Researcher: The site is a stretch of helix and loop where charged side chains lie among a few hydrophobic ones, so a binder has to cover greasy surface without stranding charges away from water. The target is an HNH endonuclease family protein from Corynebacterium, possibly just one domain of it, and the binder is a nanobody, numbered sequentially along its chain.

The target sequence is: MQVTNLGICTTRHLLLVQTFGGSSGGCASNNAGGASGERGGVDPYTHQDMDRQNVDIDHIVPLAAAWDLGAYAWPEAQRQEFANDTLRNLVVTDSAVNREKSDATLSEWLPPVDQCAYSARFVRVIGDYGLALAEADARAAREACDI

The starting nanobody is: EVQLQASGGGLVQAGGSLRLSCAASGRSISTITSAWFRQAPGKEREFVTAILGISGITSYTDSVKGRFTISRDNAKNTVYLEMNSLKPEDTAVYYCATNTGALGPRYWKPSDFDYWGQGTQVTVSS

Predicted structure:
Amino acid sequence: MQVTNLGICTTRHLLLVQTFGGSSGGCASNNAGGASGERGGVDPYTHQDMDRQNVDIDHIVPLAAAWDLGAYAWPEAQRQEFANDTLRNLVVTDSAVNREKSDATLSEWLPPVDQCAYSARFVRVIGDYGLALAEADARAAREACDI
Amino acid sequence: EVQLQASGGGLVQAGGSLRLSCAASGRSISTITSAWFRQAPGKEREFVTAILGISGITSYTDSVKGRFTISRDNAKNTVYLEMNSLKPEDTAVYYCATNTGALGPRYWKPSDFDYWGQGTQVTVSS
Repeated sequence: MQVTNLGICTTRHLLLVQTFGGSSGGCASNNAGGASGERGGVDPYTHQDMDRQNVDIDHIVPLAAAWDLGAYAWPEAQRQEFANDTLRNLVVTDSAVNREKSDATLSEWLPPVDQCAYSARFVRVIGDYGLALAEADARAAREACDI
Repeated sequence: EVQLQASGGGLVQAGGSLRLSCAASGRSISTITSAWFRQAPGKEREFVTAILGISGITSYTDSVKGRFTISRDNAKNTVYLEMNSLKPEDTAVYYCATNTGALGPRYWKPSDFDYWGQGTQVTVSS
């Protein structure tokens, strides 16, 4: 259900407000957090401060990877749920970080910090959605967590 | 807008070692992907290794794994290639390259890279 005149915020807008703070009334402005009350956000992938003007929403398990791992067989509603799962699979990160990660799987990319926690979350999302865990990704997770 | 200067090549006997350097200017290497390619006489330029700027994740072509190491010094804005246990088939012109676009640690082609150094000759005698 869509409500005109700022009744429903997008997934992106909500994540930006949660990260940077500020006014929640800015849904239509596409500038979450506004000028007043805005705070800096810390990038969970790097532990560095983010510039709110240069961030993107990252899927921990990328949409392209999920497709190859089993999402090709999902009904459209399930794919939309996966794409907008703010609790499990979405992270606000610096645009350069997001660009570097791109659609890489766990065996192809890890953040510079907290690699075990990232790996565990990646594997958790795979399991929660019934996707296949590739052998290379399983190996990467064990290595990142020293097991 | 990125300028790259590769150096450190030379003649070495099989089993020997060399260290190549690629000094960058215009952009910090901590924000861009850096790679080494090589081109042997009569062959196409081929991927050797890369290091991602932010994560530091490295990738290697199979023929050099365990023998070559890519690294960097962010303070000097320089990428290195340490080559050990060199073989005659490693003889080539080695090029450093960078990409400021979106790249994961995937199979790479020369067309994926925006900026290139001049190259430095490595010759391995048997």

Modeller: Everything said here about structures and binding comes from computed predictions rather than measurements. Each round is compared with the template, meaning the best design so far. The starting nanobody has no reliably predicted position on the target.

Researcher: What happens with L52S and I57V in the binder's CDR2 loop, plus G104W and P105W in CDR3?

Modeller: The combination is predicted to be deleterious. Two aliphatic side chains shrink and two large rings arrive, but neither design docks convincingly, so contacts cannot explain the difference.

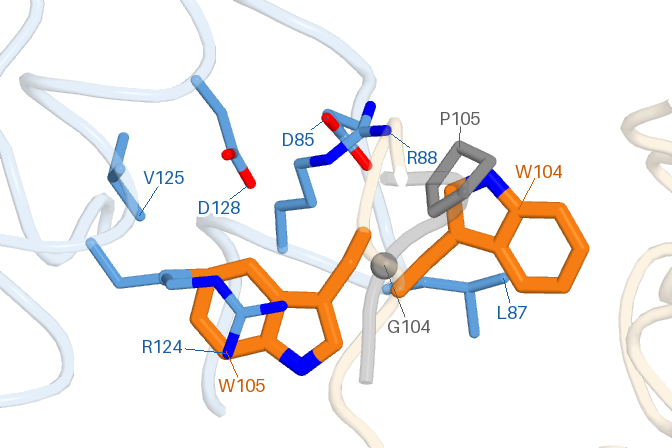
Binder G104W and P105W near target D85, L87, R88 and R124, with the old binder overlaid on the new pose; old side chains are gray, new ones orange and target residues blue. In every panel, a dashed line is a polar contact in that particular model; only those that persist from model to model count as bonds in the text.

Researcher: And two aromatics in CDR2, L52Y and G53F?

Modeller: They come out behind in the prediction. The added rings yield no dependable pose, leaving no interface to interpret. The starting design remains the template.

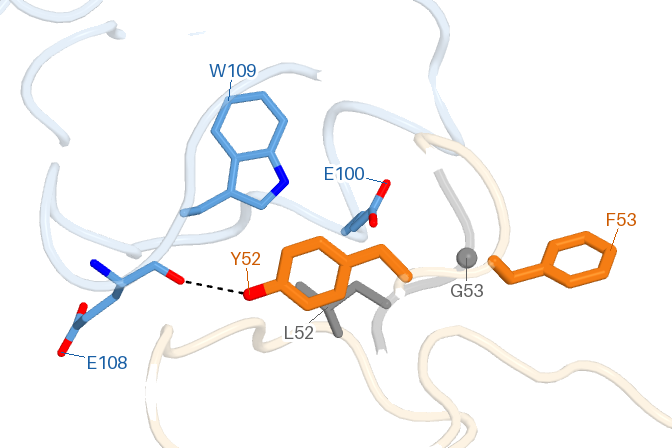
Binder L52Y and G53F with target E100, E108 and W109.

Researcher: What about G101E and A102P in CDR3?

Modeller: Computed binding goes up sharply, and this becomes the template. A confident pose appears, in which binder E101 forms a salt bridge with target R99, while binder P102 rests against A96, R99 and E100 on a target helix. Replacing glycine and adding proline both restrict a backbone, so the loop may gain a defined shape along with a complementary charge. The two substitutions cannot be credited separately.

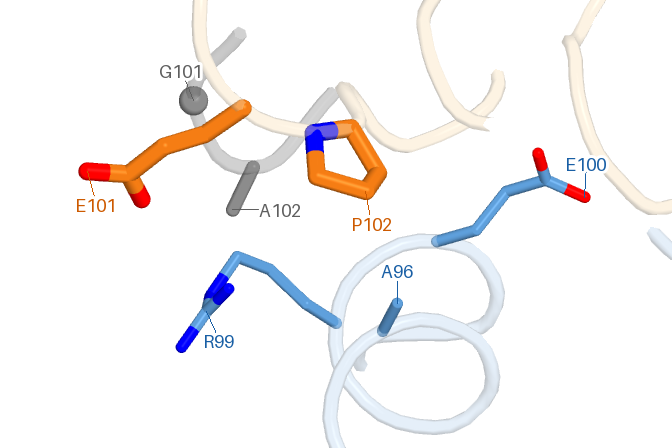
Binder G101E and A102P with target A96, R99 and E100, the old binder overlaid on the new pose.

Researcher: How do G53N, I54R and S55I in CDR2 fare with P105E in CDR3?

Modeller: The calculation strongly disfavors them, and the pose is no longer reliable. In the template, binder G53, I54 and S55 all hydrogen-bond to target E100 through their backbone, and the serine adds a further bond. Binder I54 also covers target A96 and V97, and binder P105 lies against target A104 and E108. The substitutions may disturb that cradle around E100, and the new glutamate could be repelled by target E108.

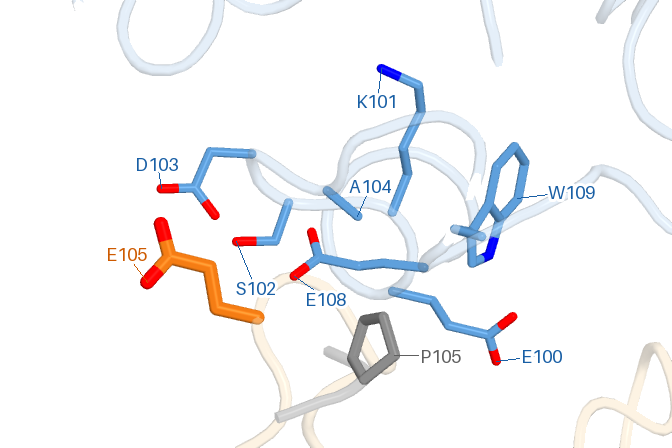
Binder P105E with target E100, A104 and E108, the variant overlaid on the earlier pose.

Researcher: Suppose the binder takes S55N and P102V.

Modeller: The predicted effect is strongly negative, with no trustworthy docking. Binder S55 sits between target E100 and W109, where asparagine, though polar, may be too long. Valine lacks the ring that restrains binder P102 against the target helix. Either could be responsible.

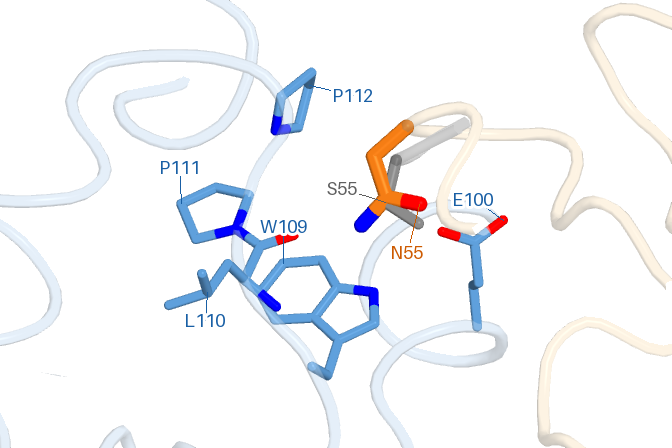
Binder S55N with target E100, W109 and L110, the variant overlaid on the earlier pose.

Researcher: What do S55L and G104I do?

Modeller: This pair falls far behind in the prediction and has no settled pose. Leucine removes the binder's serine hydroxyl beside target E100. Binder G104 only grazes target R99, E100 and S102, but a branched residue there could change the loop's shape.

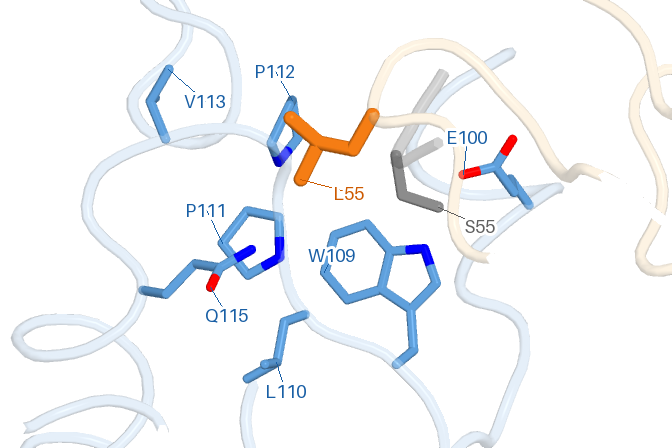
Binder S55L with target E100, W109 and L110, the variant overlaid on the earlier pose.

Researcher: And G53Q together with G104K, P105F and R106H?

Modeller: Computed binding drops steeply, and the docking becomes uncertain. In the template, binder R106 makes salt bridges with target D103 and E108, which a shorter, mostly uncharged histidine would struggle to replace. Both glycines and the proline change too, so the cause remains open.

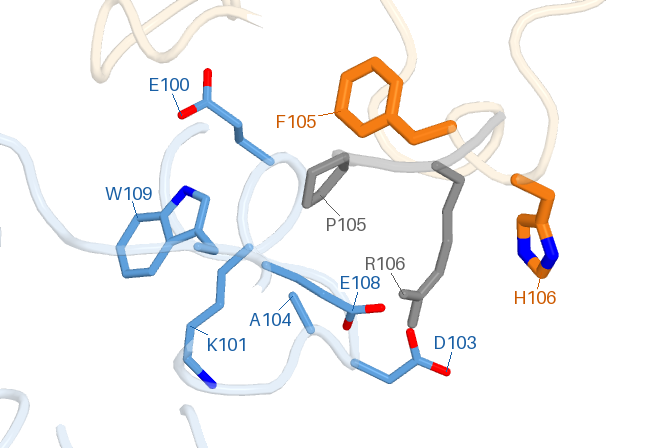
Binder P105F and R106H with target D103, A104 and E108, the variant overlaid on the earlier pose.

Researcher: What about I57F in CDR2 with L103I in CDR3?

Modeller: The pair is predicted to be beneficial and becomes the template. Binder I57 touches target W109 and L110; phenylalanine keeps both and also reaches target E108, plausibly because a broad ring covers this patch more fully. Binder I103 skims target R99 and E100, much as the leucine skims E100. The gain comes despite binder R106 losing both salt bridges, and neither substitution is tested alone.

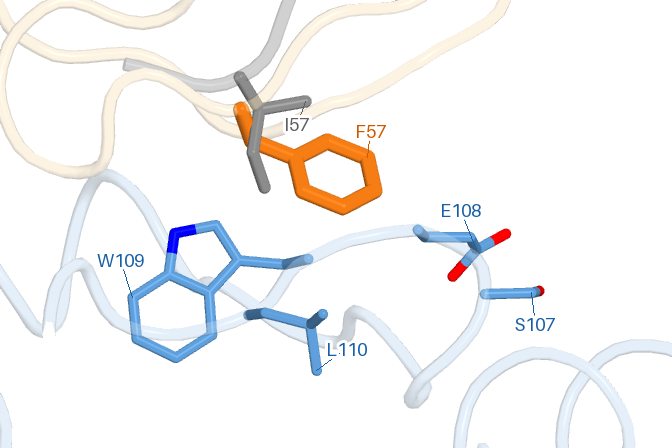
Binder I57F with target S107, E108, W109 and L110.

Researcher: What if CDR2 takes L52F, G53N, S55A and F57V?

Modeller: That is predicted to be highly deleterious, and no clear pose survives. Binder L52, G53 and S55 surround target E100 in the template, with the serine also hydrogen-bonding to target W109. Alanine has no hydroxyl, valine offers less surface than F57, and the other two substitutions add bulk. Both polar and hydrophobic fit may suffer.

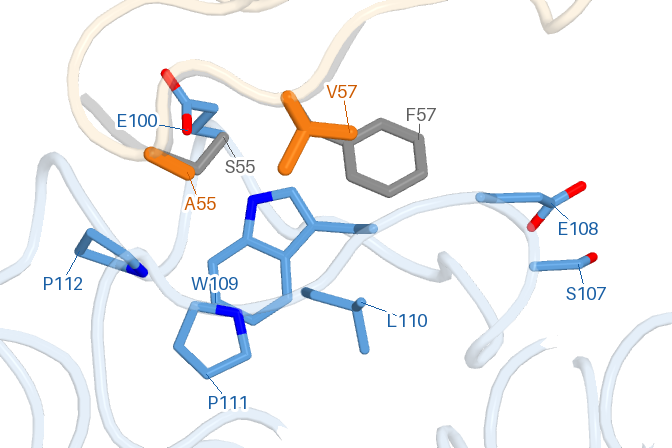
Binder F57V and S55A with target E100, W109 and L110, the variant overlaid on the earlier pose.

Researcher: How about G53S, I103V, G104Y and P105F?

Modeller: They are heavily disfavored by the calculation, which cannot place the binder with confidence. Binder I103 and G104 have little contact to lose, but G53 bonds to target E100, and P105 here meets target A104, E108 and W109. Adjacent aromatics may crowd CDR3, and even serine may strain a turn built around glycine.

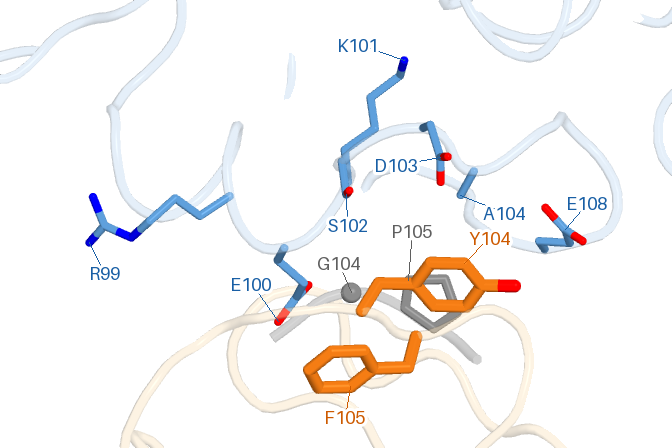
Binder G104Y and P105F with target R99, E100, D103, A104 and E108.

Researcher: And E101Q with G104K, both in CDR3?

Modeller: The predicted effect is negative. Glutamine keeps the shape of binder E101 but not its charge, and loses steady contact with the target, including the salt bridge to R99. Binder K104 goes beyond the glycine's glancing contacts to form a salt bridge with target D103. That new pairing apparently does not compensate, which suggests the acid facing R99 matters.

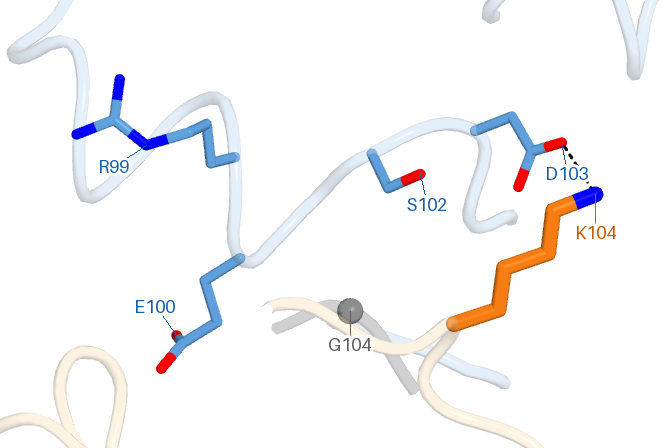
Binder G104K with target R99, E100, S102 and D103.

Researcher: What comes of I54H, S55M, I103K and G104R?

Modeller: Computed binding goes down a long way, and the pose is lost. Histidine puts a polar ring where binder I54 covers target A96 and V97, while methionine cannot reproduce the hydroxyl bonding of binder S55. The two new positive charges replace residues that sit lightly against target R99, itself positive. Any of these could contribute.

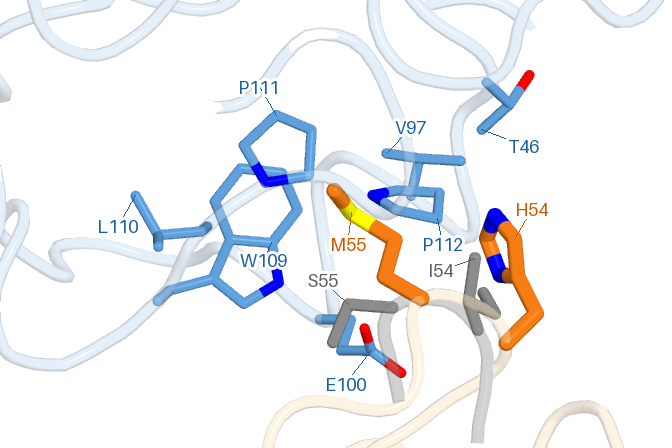
Binder S55M and I54H with target V97, E100 and W109, the variant overlaid on the earlier pose.

Researcher: What about T58P in CDR2, with N99A, W108L and D112L in CDR3?

Modeller: This set comes out far ahead in the prediction and becomes the template. None of the four positions holds a steady target contact before or after. Elsewhere, binder P102 gains packing against target R99, and binder R106 regains its salt bridge with target D103 and lies against target E108. The substitutions may help position the loops, but their own contacts explain nothing, and none can be singled out.

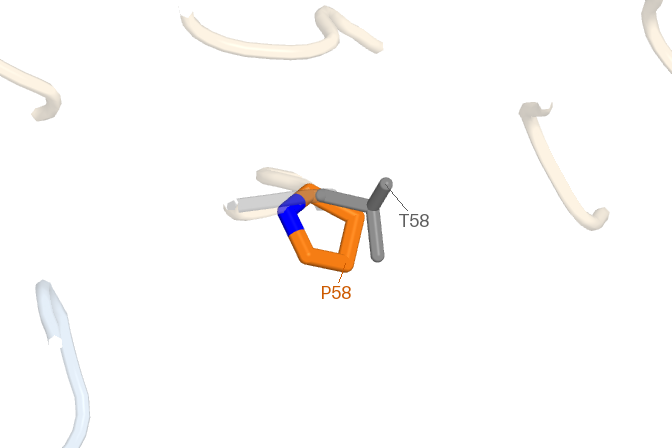
Binder T58P, with no target residue close enough to be drawn.

Researcher: How do P102I and R106Q compare?

Modeller: The calculation disfavors them. Binder I102 touches the same target residues as the proline, A96, R99 and E100. Binder Q106 still rests on target E108, but offers one hydrogen-bonding partnership with it in place of the arginine's salt bridges to D103 and E108. Neighboring binder Y107 also loses its hydrogen bond and packing with target D103. A weaker hold on these acids is a likely cause, though the loop may also miss the proline's rigidity.

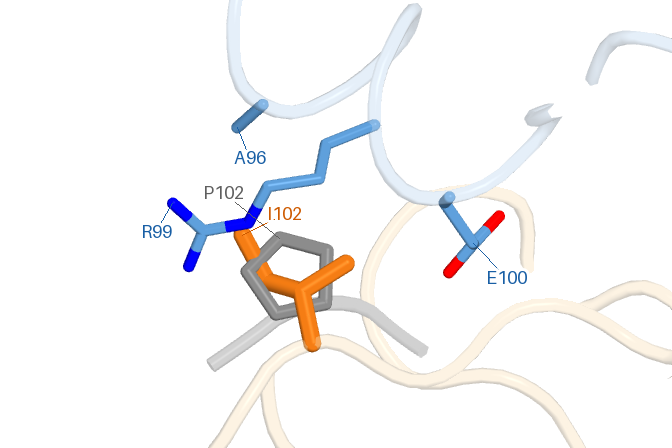
Binder P102I with target A96, R99 and E100.

Researcher: And P105R with Y107V?

Modeller: The predicted effect is large and negative. Binder R105 gains a salt bridge with target E108 but gives up the proline's contact with target A104, and V107 loses the tyrosine's hold on target D103. Binder S55 gains a hydrogen bond to target W109, while binder P102 and R106 lose packing against target E100 and E108, respectively. The new polar contacts seem not to repay the lost fit.

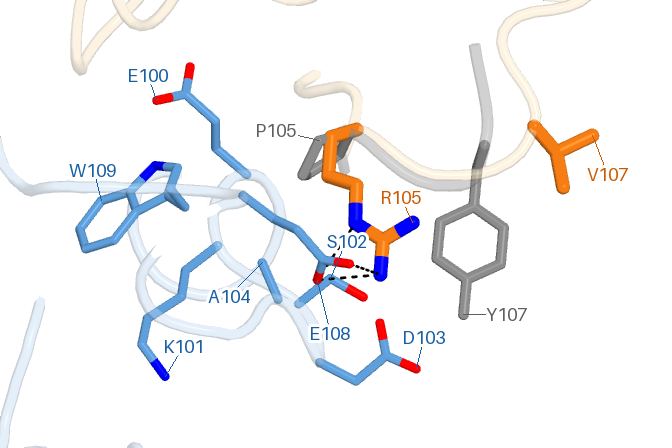
Binder P105R and Y107V with target D103, A104 and E108.

Researcher: What do I54V and P105Y give?

Modeller: They are predicted to be strongly deleterious, leaving no dependable pose. Valine trims the binder side chain that covers target A96, V97 and E100, and tyrosine puts a large ring where the compact proline meets target A104 and E108. Lost packing and crowding are both plausible.

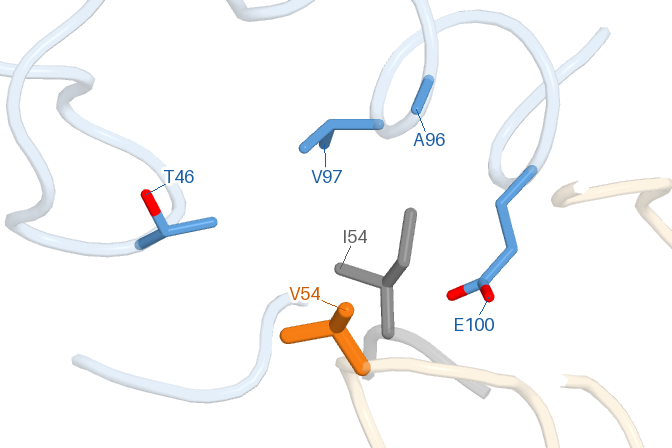
Binder I54V with target A96, V97 and E100, the variant overlaid on the earlier pose.

Researcher: And P105F with Y107M?

Modeller: These come out far behind in the prediction. Binder F105 keeps contact with target E108 but not A104, and M107, lacking the tyrosine's ring and hydroxyl, lets go of target D103. Binder E101 also loses its salt bridge with target R99, and binder R106 its packing on target E108, suggesting that the disturbance spreads along CDR3.

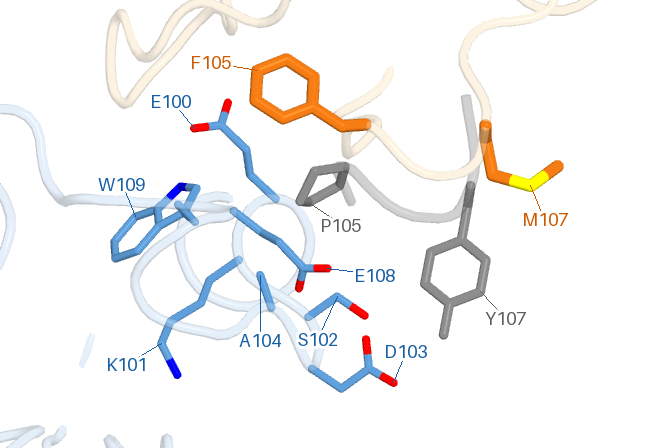
Binder P105F and Y107M with target D103, A104 and E108.

Researcher: Which design is best overall, and what does this target want from a binder?

Modeller: The best carries I57F, T58P, N99A, G101E, A102P, L103I, W108L and D112L. It is far ahead of the start in computed binding and has a confidently predicted interface.

Its sequence is: EVQLQASGGGLVQAGGSLRLSCAASGRSISTITSAWFRQAPGKEREFVTAILGISGFPSYTDSVKGRFTISRDNAKNTVYLEMNSLKPEDTAVYYCATATEPIGPRYLKPSLFDYWGQGTQVTVSS

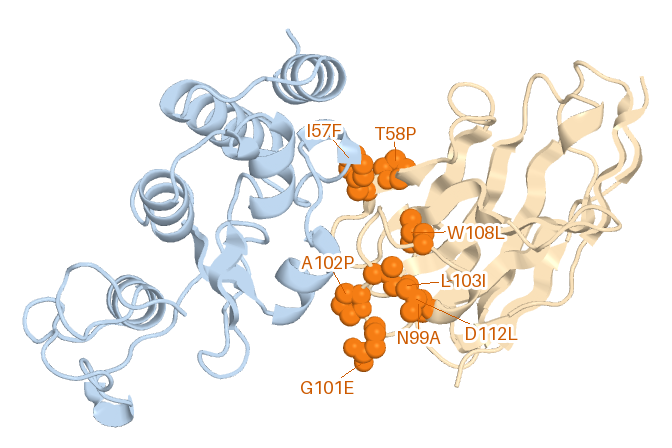
The whole final complex, with the target pale blue, the binder pale orange and the side chains that differ from the start as orange spheres.

Modeller: The predictions favor a CDR2 that cradles target E100, using binder L52 for packing, the backbone of G53, I54 and S55 for hydrogen bonds, and a small hydroxyl side chain at 55. Hydrophobic residues flank this cradle, with binder I54 over target A96 and V97, and the aromatic F57 over target W109 and L110.

In CDR3, they favor an acid at binder 101 facing target R99, and compact prolines at binder 102 and 105 against target A96 and A104, respectively. Binder arginine 106 pairs with target D103 and E108, and binder tyrosine 107 also holds D103. Positions without target contact are worth varying too.

The calculation disfavors designs that replace binder G53, I54, S55, P105 or Y107, add bulk at binder 104, or neutralize binder E101 or R106, even when a new salt bridge appears nearby. Because every round combines substitutions, these preferences are inferences about single positions.